Fitting a nanobody to a Mesorhizobium DUF982 protein

How does a binder cover a helical surface where greasy leucines and alanines lie among charged and polar side chains? Burying hydrocarbon is generally favourable, but every polar group that loses its water needs compensation. That is the problem posed by this site on a DUF982 domain-containing protein from Mesorhizobium.

The target sequence is: MQDQRFETPVRVALGKSGHTIYTVDRVAQAADILLNRWLASPGKKHTAARKACLSVLQRLGAVRHARKAFDEAAAEAGILVEHDPFG

The starting nanobody is: QVQLQESGGGLVQPGGSLRLSCAASGFTSNTFSMSWVRQAPGEGREWVSSIIWYFGTTYYADSVKGRFTIARDNVKNTLYLLMDSLKSDDTAVYYCARTMFLNDEISPSWGQGTQVTVSS

Every structure and binding effect described here is inferred by computation, not measured. Residues are numbered sequentially along each chain, without an antibody numbering scheme, and CDR1, CDR2 and CDR3 are the nanobody's binding loops. Each step edits the working design, meaning the best so far, and is judged against it.

1. Is binding gained or reduced with F55G+F101M? In CDR2, Phe55 rests on target Leu57. In CDR3, Phe101 lies against target Ala31, Leu35, Leu54 and Leu57, while its backbone hydrogen-bonds to Arg50. Predicted binding is greatly reduced, and the variant has no reliable placement on the target. Removing two rings from a hydrophobic patch is a plausible cause, though their shares cannot be separated. We keep the starting design.

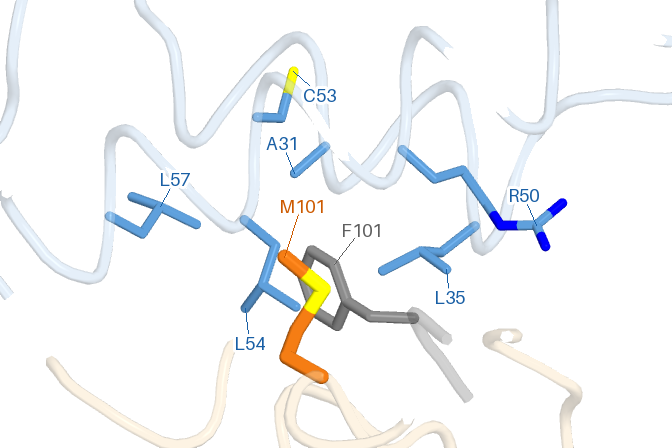
F101M is shown with the old side chain gray, the new one orange and target residues, including Leu35, Leu54 and Leu57, blue. Each close-up shows one of several predicted models, with close polar atoms joined by dashes; a bond that most other predictions lack is treated as absent in the text.

2. If the binder carried S33H+I106Y, would it hold the target more tightly? Ser33 in CDR1 touches target Leu35 and hydrogen-bonds to Asn36, and Ile106 in CDR3 meets target Pro42. No, it is predicted to bind far more weakly, so we drop the pair. The bound geometry is uncertain, but either new ring may be too bulky.

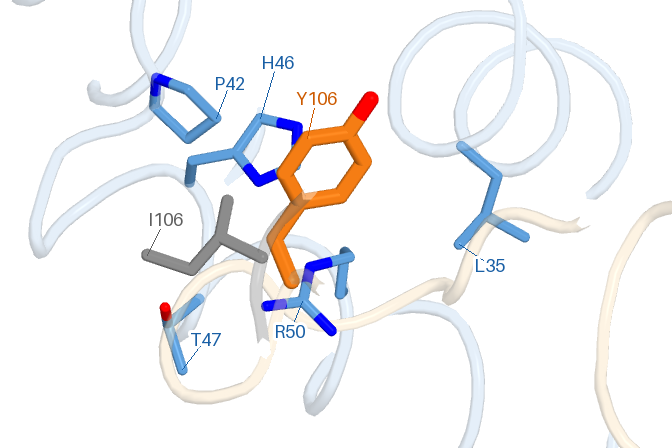
I106Y is overlaid on the earlier pose, beside target Pro42, His46 and Arg50.

3. Should I52L be avoided in this design, where Ile52 of CDR2 sits against target Ala28? Yes, computed binding drops steeply, and the working design is unchanged. Leucine merely moves a methyl branch, and with no trustworthy complex to inspect, the contacts cannot explain so large a loss.

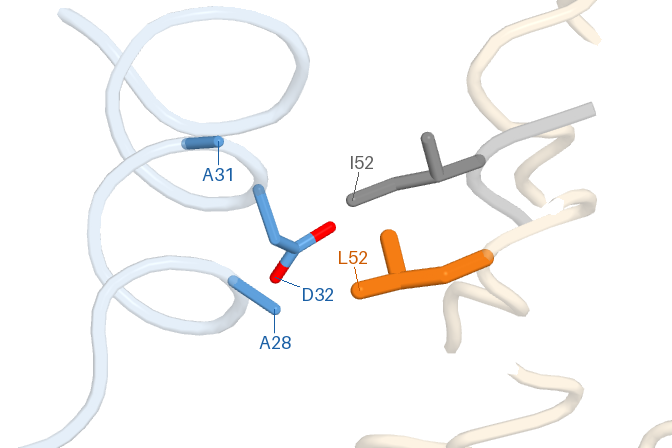
I52L appears with target Ala28, Ala31 and Asp32.

4. Does I106L gain or lose affinity by replacing the isoleucine that touches Pro42, in a target loop? It gains predicted affinity and joins the working design. Leu106 still touches Pro42, and elsewhere binder Tyr59 adds a hydrogen bond to the backbone of target Ala28. The different branching may let the nanobody settle more comfortably.

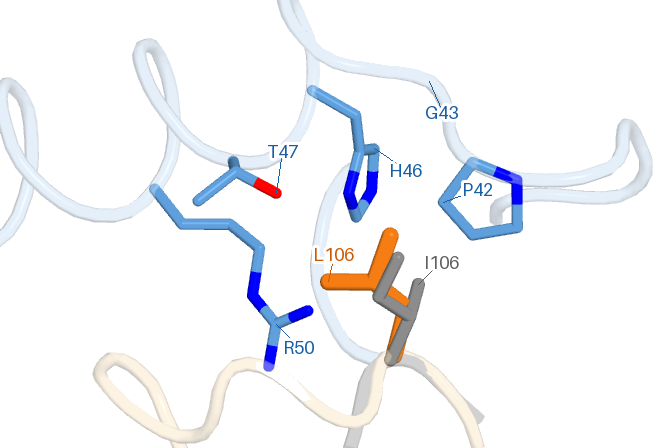
I106L is drawn near target Pro42, His46 and Arg50.

5. How would you characterise F101R, which replaces the ring lying among target Ala31, Leu35, Leu54 and Leu57? The prediction is strongly unfavourable, with no convincing bound arrangement, so Phe101 stays. This single edit isolates the position. Arginine probably fails because it brings a charge into a hydrocarbon patch that cannot replace the water around it.

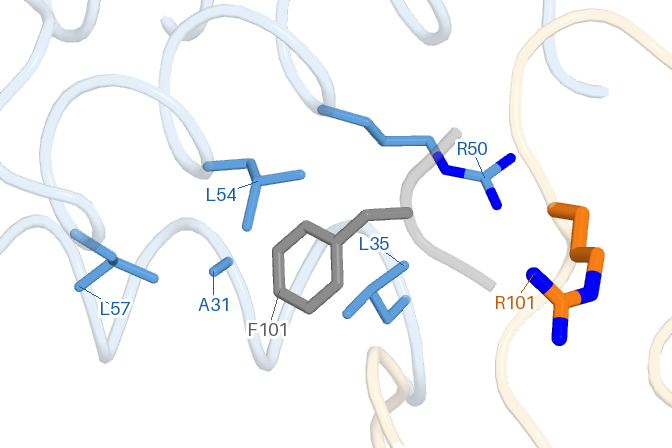
F101R is overlaid on the earlier pose, among target Ala31, Leu35, Leu54 and Leu57.

6. Does binding rise or fall with S33Y+L102V? Binder Ser33 contacts target Leu35 and Asn36, while Leu102 of CDR3 leans on target Leu54. Modelled binding falls sharply, no dependable pose emerges, and neither edit is kept. A ring at position 33 has again accompanied a large loss, which suggests crowding, although the shorter valine could also contribute.

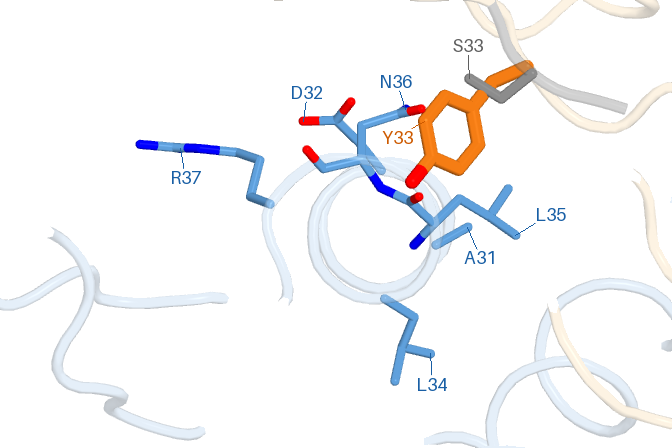
S33Y is overlaid on the earlier pose, near target Asp32, Leu35 and Asn36.

7. Would binding strengthen with I52Y+F101V, which changes the isoleucine on target Ala28 and the phenylalanine on the target's leucine patch? No, it is expected to weaken greatly, and we discard both edits. The variant cannot be placed with confidence. Valine may be too short to span the patch, tyrosine may be too large beside Ala28, or both.

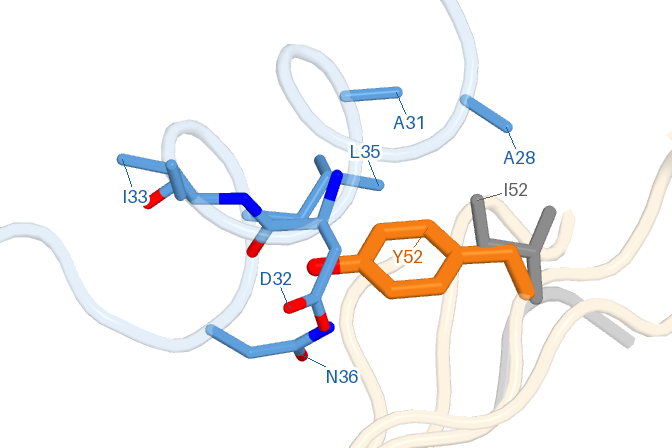
I52Y is overlaid on the earlier pose, beside target Ala28, Ala31 and Asp32.

8. Is T31M+F101D a pair to avoid? Thr31 of CDR1 touches target Leu54, part of the patch that binder Phe101 covers. Yes, predicted binding drops heavily and the pose becomes uncertain, so we leave it behind. A carboxylate among leucines is the natural suspect, but the methionine's effect is not separated from it.

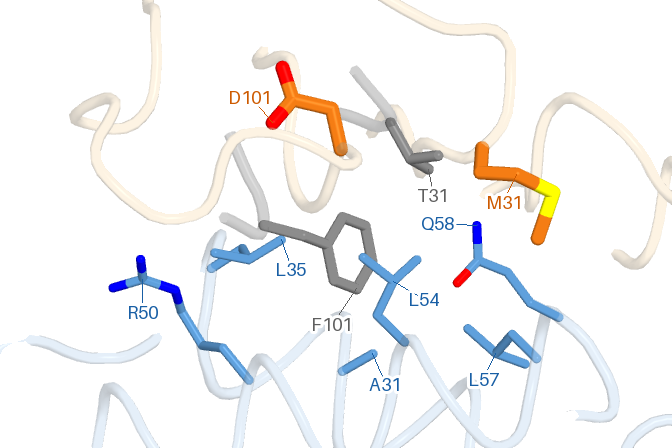
T31M+F101D appears with target Ala31, Leu35, Leu54 and Leu57.

9. Does F55S+M100D gain or lose affinity? Binder Phe55 covers target Leu57, and Met100 in CDR3 hydrogen-bonds through its backbone to target Arg50. It loses computed affinity and is set aside. Ser55 makes no lasting contact, while Asp100 keeps the backbone bond. Binder Asp104 gains a salt bridge with target Lys51, and binder Leu106 reaches target Arg50. These additions apparently cannot offset the lost ring, the new charge, or both.

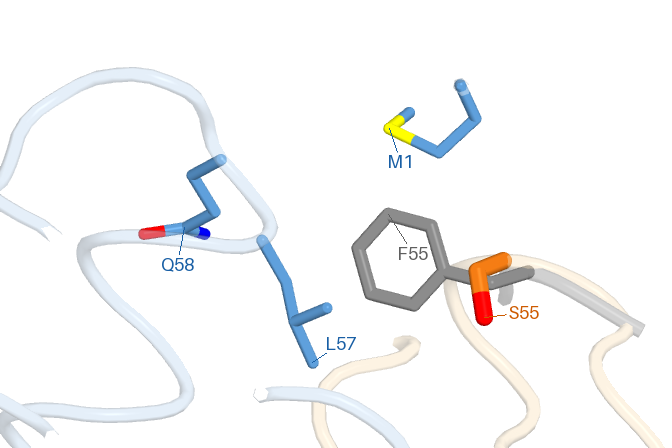
F55S is drawn with target Met1, Leu57 and Gln58.

10. What is the effect of T99A, given that Thr99 in CDR3 both touches target Leu35 and hydrogen-bonds to its backbone? Predicted binding suffers badly, leaving no credible pose, and Thr99 stays. Alanine lacks both the hydroxyl and the extra methyl group, so the cost could come from hydrogen bonding, packing or loop shape.

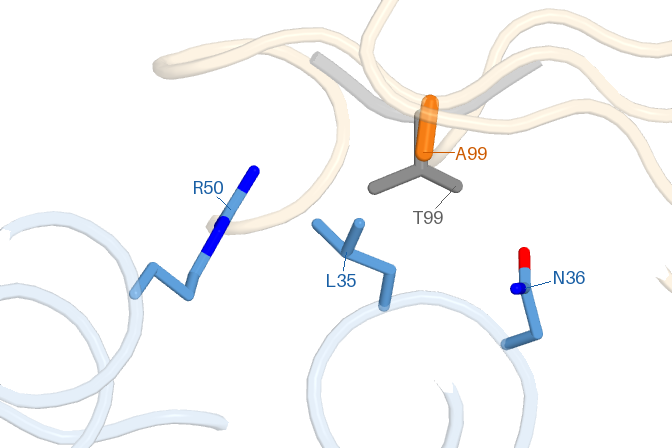
T99A is overlaid on the earlier pose, with target Leu35, Asn36 and Arg50.

11. Is binding gained or reduced with S35L, when Ser35 of CDR1 only grazes target Asn36? It is much reduced in the prediction, and we retain serine. No reliable complex shows why, but leucine may need more room than this spot offers. A light contact does not guarantee free space.

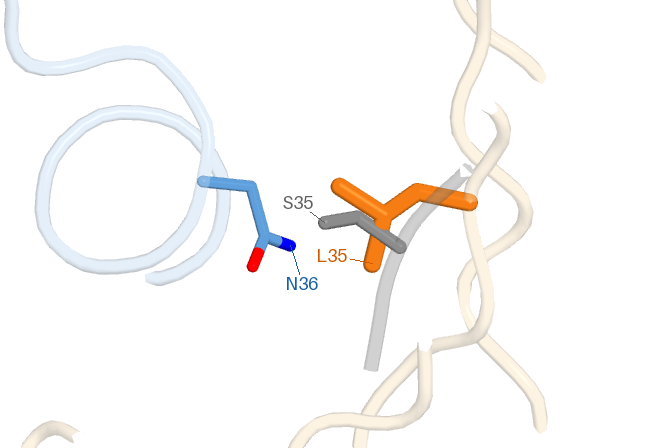
S35L is shown beside target Asn36.

12. If the binder carried Y59F, would binding get stronger? Tyr59 in CDR2 lies against target Gln29 and Asp32 and hydrogen-bonds to the backbones of Ala28 and Gln29. Yes, it is predicted to strengthen, and Y59F enters the working design. Phe59 gives up those bonds but presses against Ala28 as well as Gln29 and Asp32. Perhaps the hydroxyl's bonds do not repay the cost of taking it from water, or the ring sits better without it.

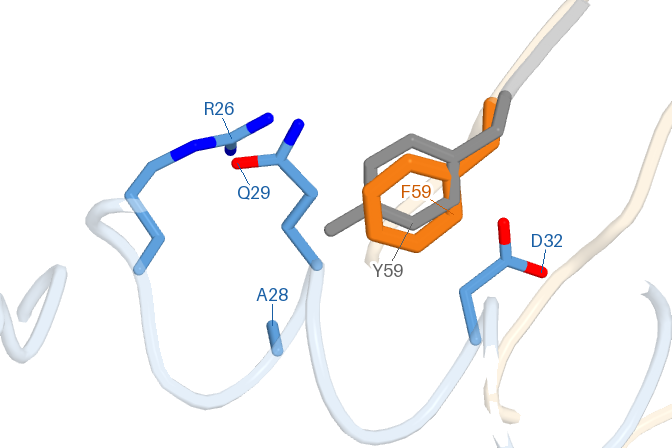
Y59F appears with target Arg26, Ala28, Gln29 and Asp32.

13. Should we avoid L102M, which replaces the leucine resting on target Leu54? Not necessarily, since it is computed to be about neutral, though the working design keeps Leu102. Methionine touches target Lys51 as well as Leu54. Its extra reach may be balanced by the cost of ordering a more flexible chain.

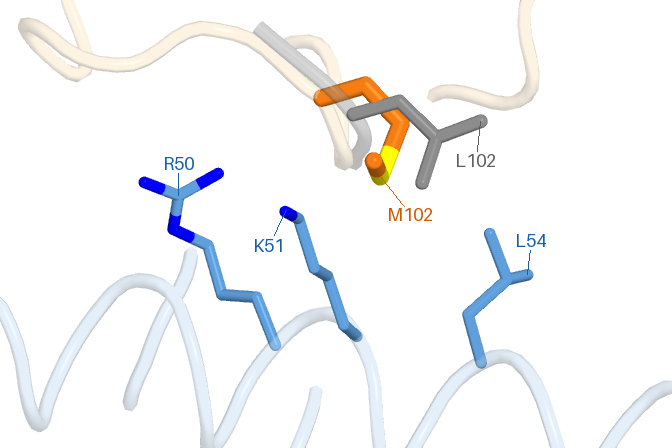
L102M is drawn near target Arg50, Lys51 and Leu54.

14. Does T31I gain or lose affinity, as it changes another binder residue touching target Leu54? Neither, as predicted affinity is roughly conserved, and Thr31 stays. Isoleucine makes the same contact, which suggests that neither the hydroxyl nor added hydrocarbon matters much here.

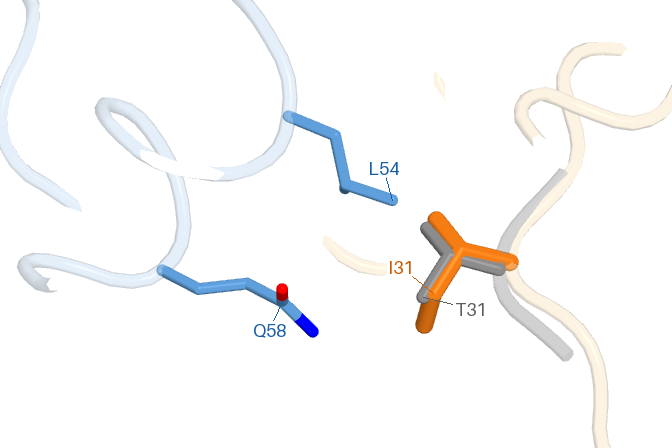
T31I is shown with target Leu54 and Gln58.

15. How would you judge I52L+E105G? Binder Ile52 touches target Ala28, while Glu105 in CDR3 has no consistent partner on the target. The pair is favourable, improving modelled binding, and both edits are carried forward. Leu52 stays on Ala28, Gly105 brushes target Pro42 and Arg50, and binder Ser33 loses its contact with target Leu35. Recall that I52L alone fares very poorly in step 3. Glycine may relax CDR3, or the presence of Leu106 and Phe59 may change how leucine fits, so neither edit can claim the gain alone.

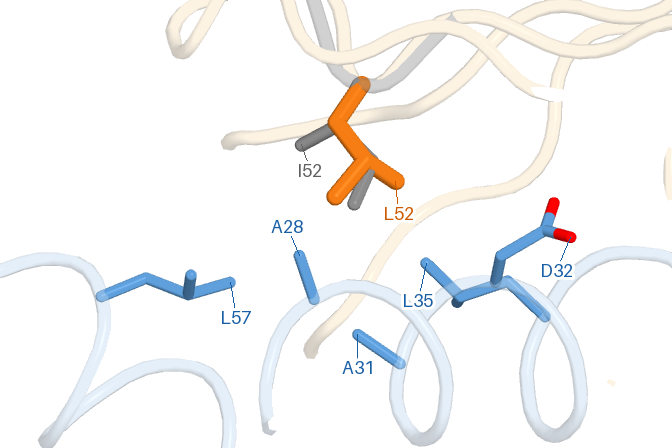
I52L appears among target Ala28, Ala31, Asp32, Leu35 and Leu57.

16. Does binding rise or fall with S50I+F55V? Ser50 in CDR2 hydrogen-bonds to target Asp32 and Asn36, and binder Phe55 now spans target Leu54, Leu57 and Gln58. Predicted binding falls a long way, with no dependable pose, and we reject the pair. Isoleucine's side chain cannot make serine's bonds and valine lacks the ring's reach, so either could be responsible.

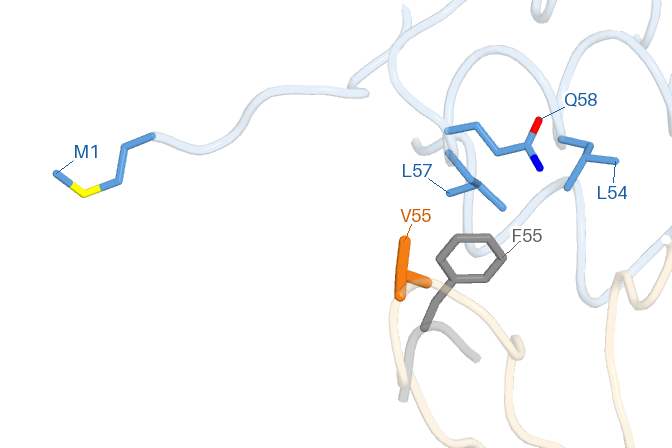
F55V is drawn with target Leu54, Leu57 and Gln58.

17. Would S50I+F101Y tighten binding? It changes the same serine beside target Asp32 and Asn36, together with the ring on the target's leucine patch. No, computed binding is far weaker and the placement unclear, so neither edit is kept. S50I is common to both steps, which casts suspicion on it, but burying tyrosine's hydroxyl could also be costly.

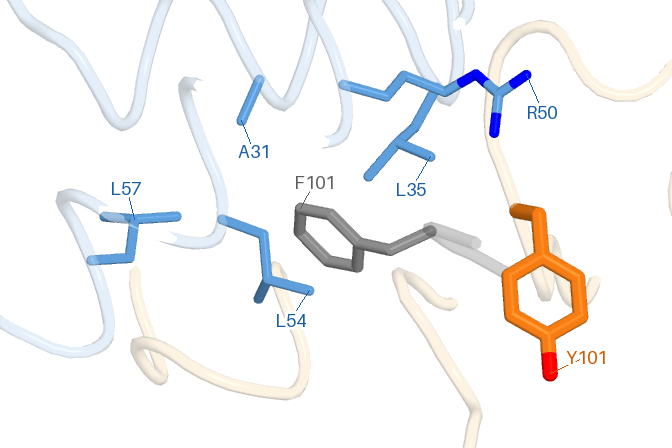
F101Y is overlaid on the earlier pose, among target Ala31, Leu35, Leu54 and Leu57.

18. Does F59N gain or lose affinity by replacing the ring against target Ala28, Gln29 and Asp32? It loses predicted affinity, and Phe59 remains. Asn59 touches and hydrogen-bonds to Asp32 but leaves Ala28 and Gln29, while binder Ser33 regains target Leu35. Taken with Y59F, this suggests that broad nonpolar contact is worth more here than hydrogen bonding.

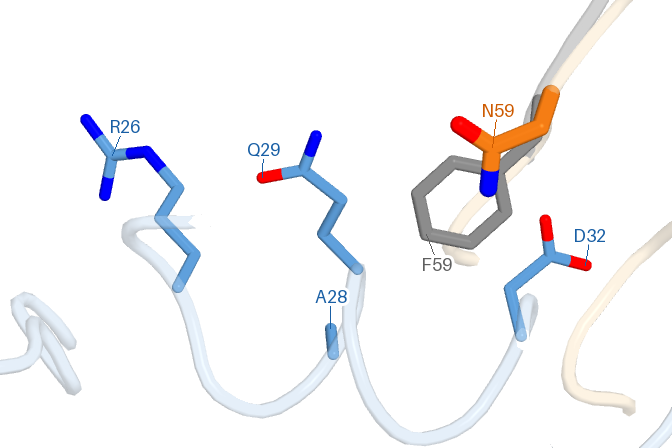
F59N is shown with target Arg26, Ala28, Gln29 and Asp32.

The best design overall is the one from step 15, carrying I52L+Y59F+E105G+I106L. It is predicted to bind far better than the start, and its interface is modelled with confidence.

Its sequence is: QVQLQESGGGLVQPGGSLRLSCAASGFTSNTFSMSWVRQAPGEGREWVSSILWYFGTTFYADSVKGRFTIARDNVKNTLYLLMDSLKSDDTAVYYCARTMFLNDGLSPSWGQGTQVTVSS

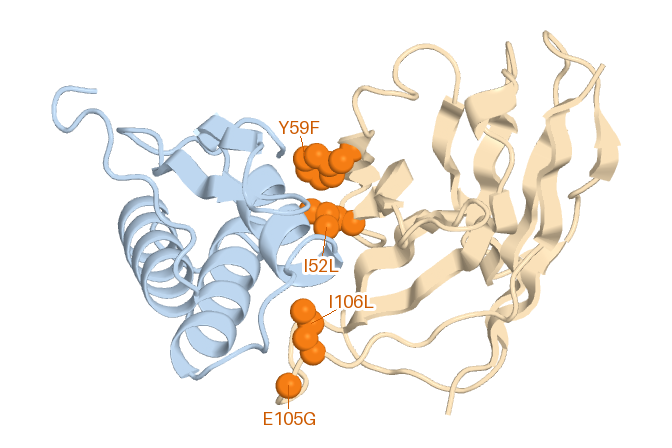
The whole final complex shows the target in pale blue and the binder in pale orange, with side chains that differ from the start as orange spheres.

What, then, does this target want from a binder? The predictions favour hydrophobic cover for its helices, with binder Phe101 on target Ala31, Leu35, Leu54 and Leu57, binder Phe55 on target Leu54, Leu57 and Gln58, and binder Phe59 on target Ala28, Gln29 and Asp32. Beside target Pro42 they prefer leucine to isoleucine at binder position 106. Binder Leu52 and Gly105 are supported only together, in a design that already has Phe59 and Leu106. Around target Leu54 there is some freedom, since binder position 31 accepts threonine or isoleucine and position 102 accepts leucine or methionine.

Near target Asp32, Leu35 and Asn36, the predictions favour keeping the binder's small hydroxyl-bearing residues, Ser33, Ser35, Ser50 and Thr99. Single edits support this at positions 35 and 99, whereas the evidence at 33 and 50 comes from pairs. The final model also meets target Arg50 with hydrogen bonds from the CDR3 backbone. The changes to avoid, on these predictions, are adding bulk at those serines, trimming Thr99 or the phenylalanines, and placing a charge in the leucine patch.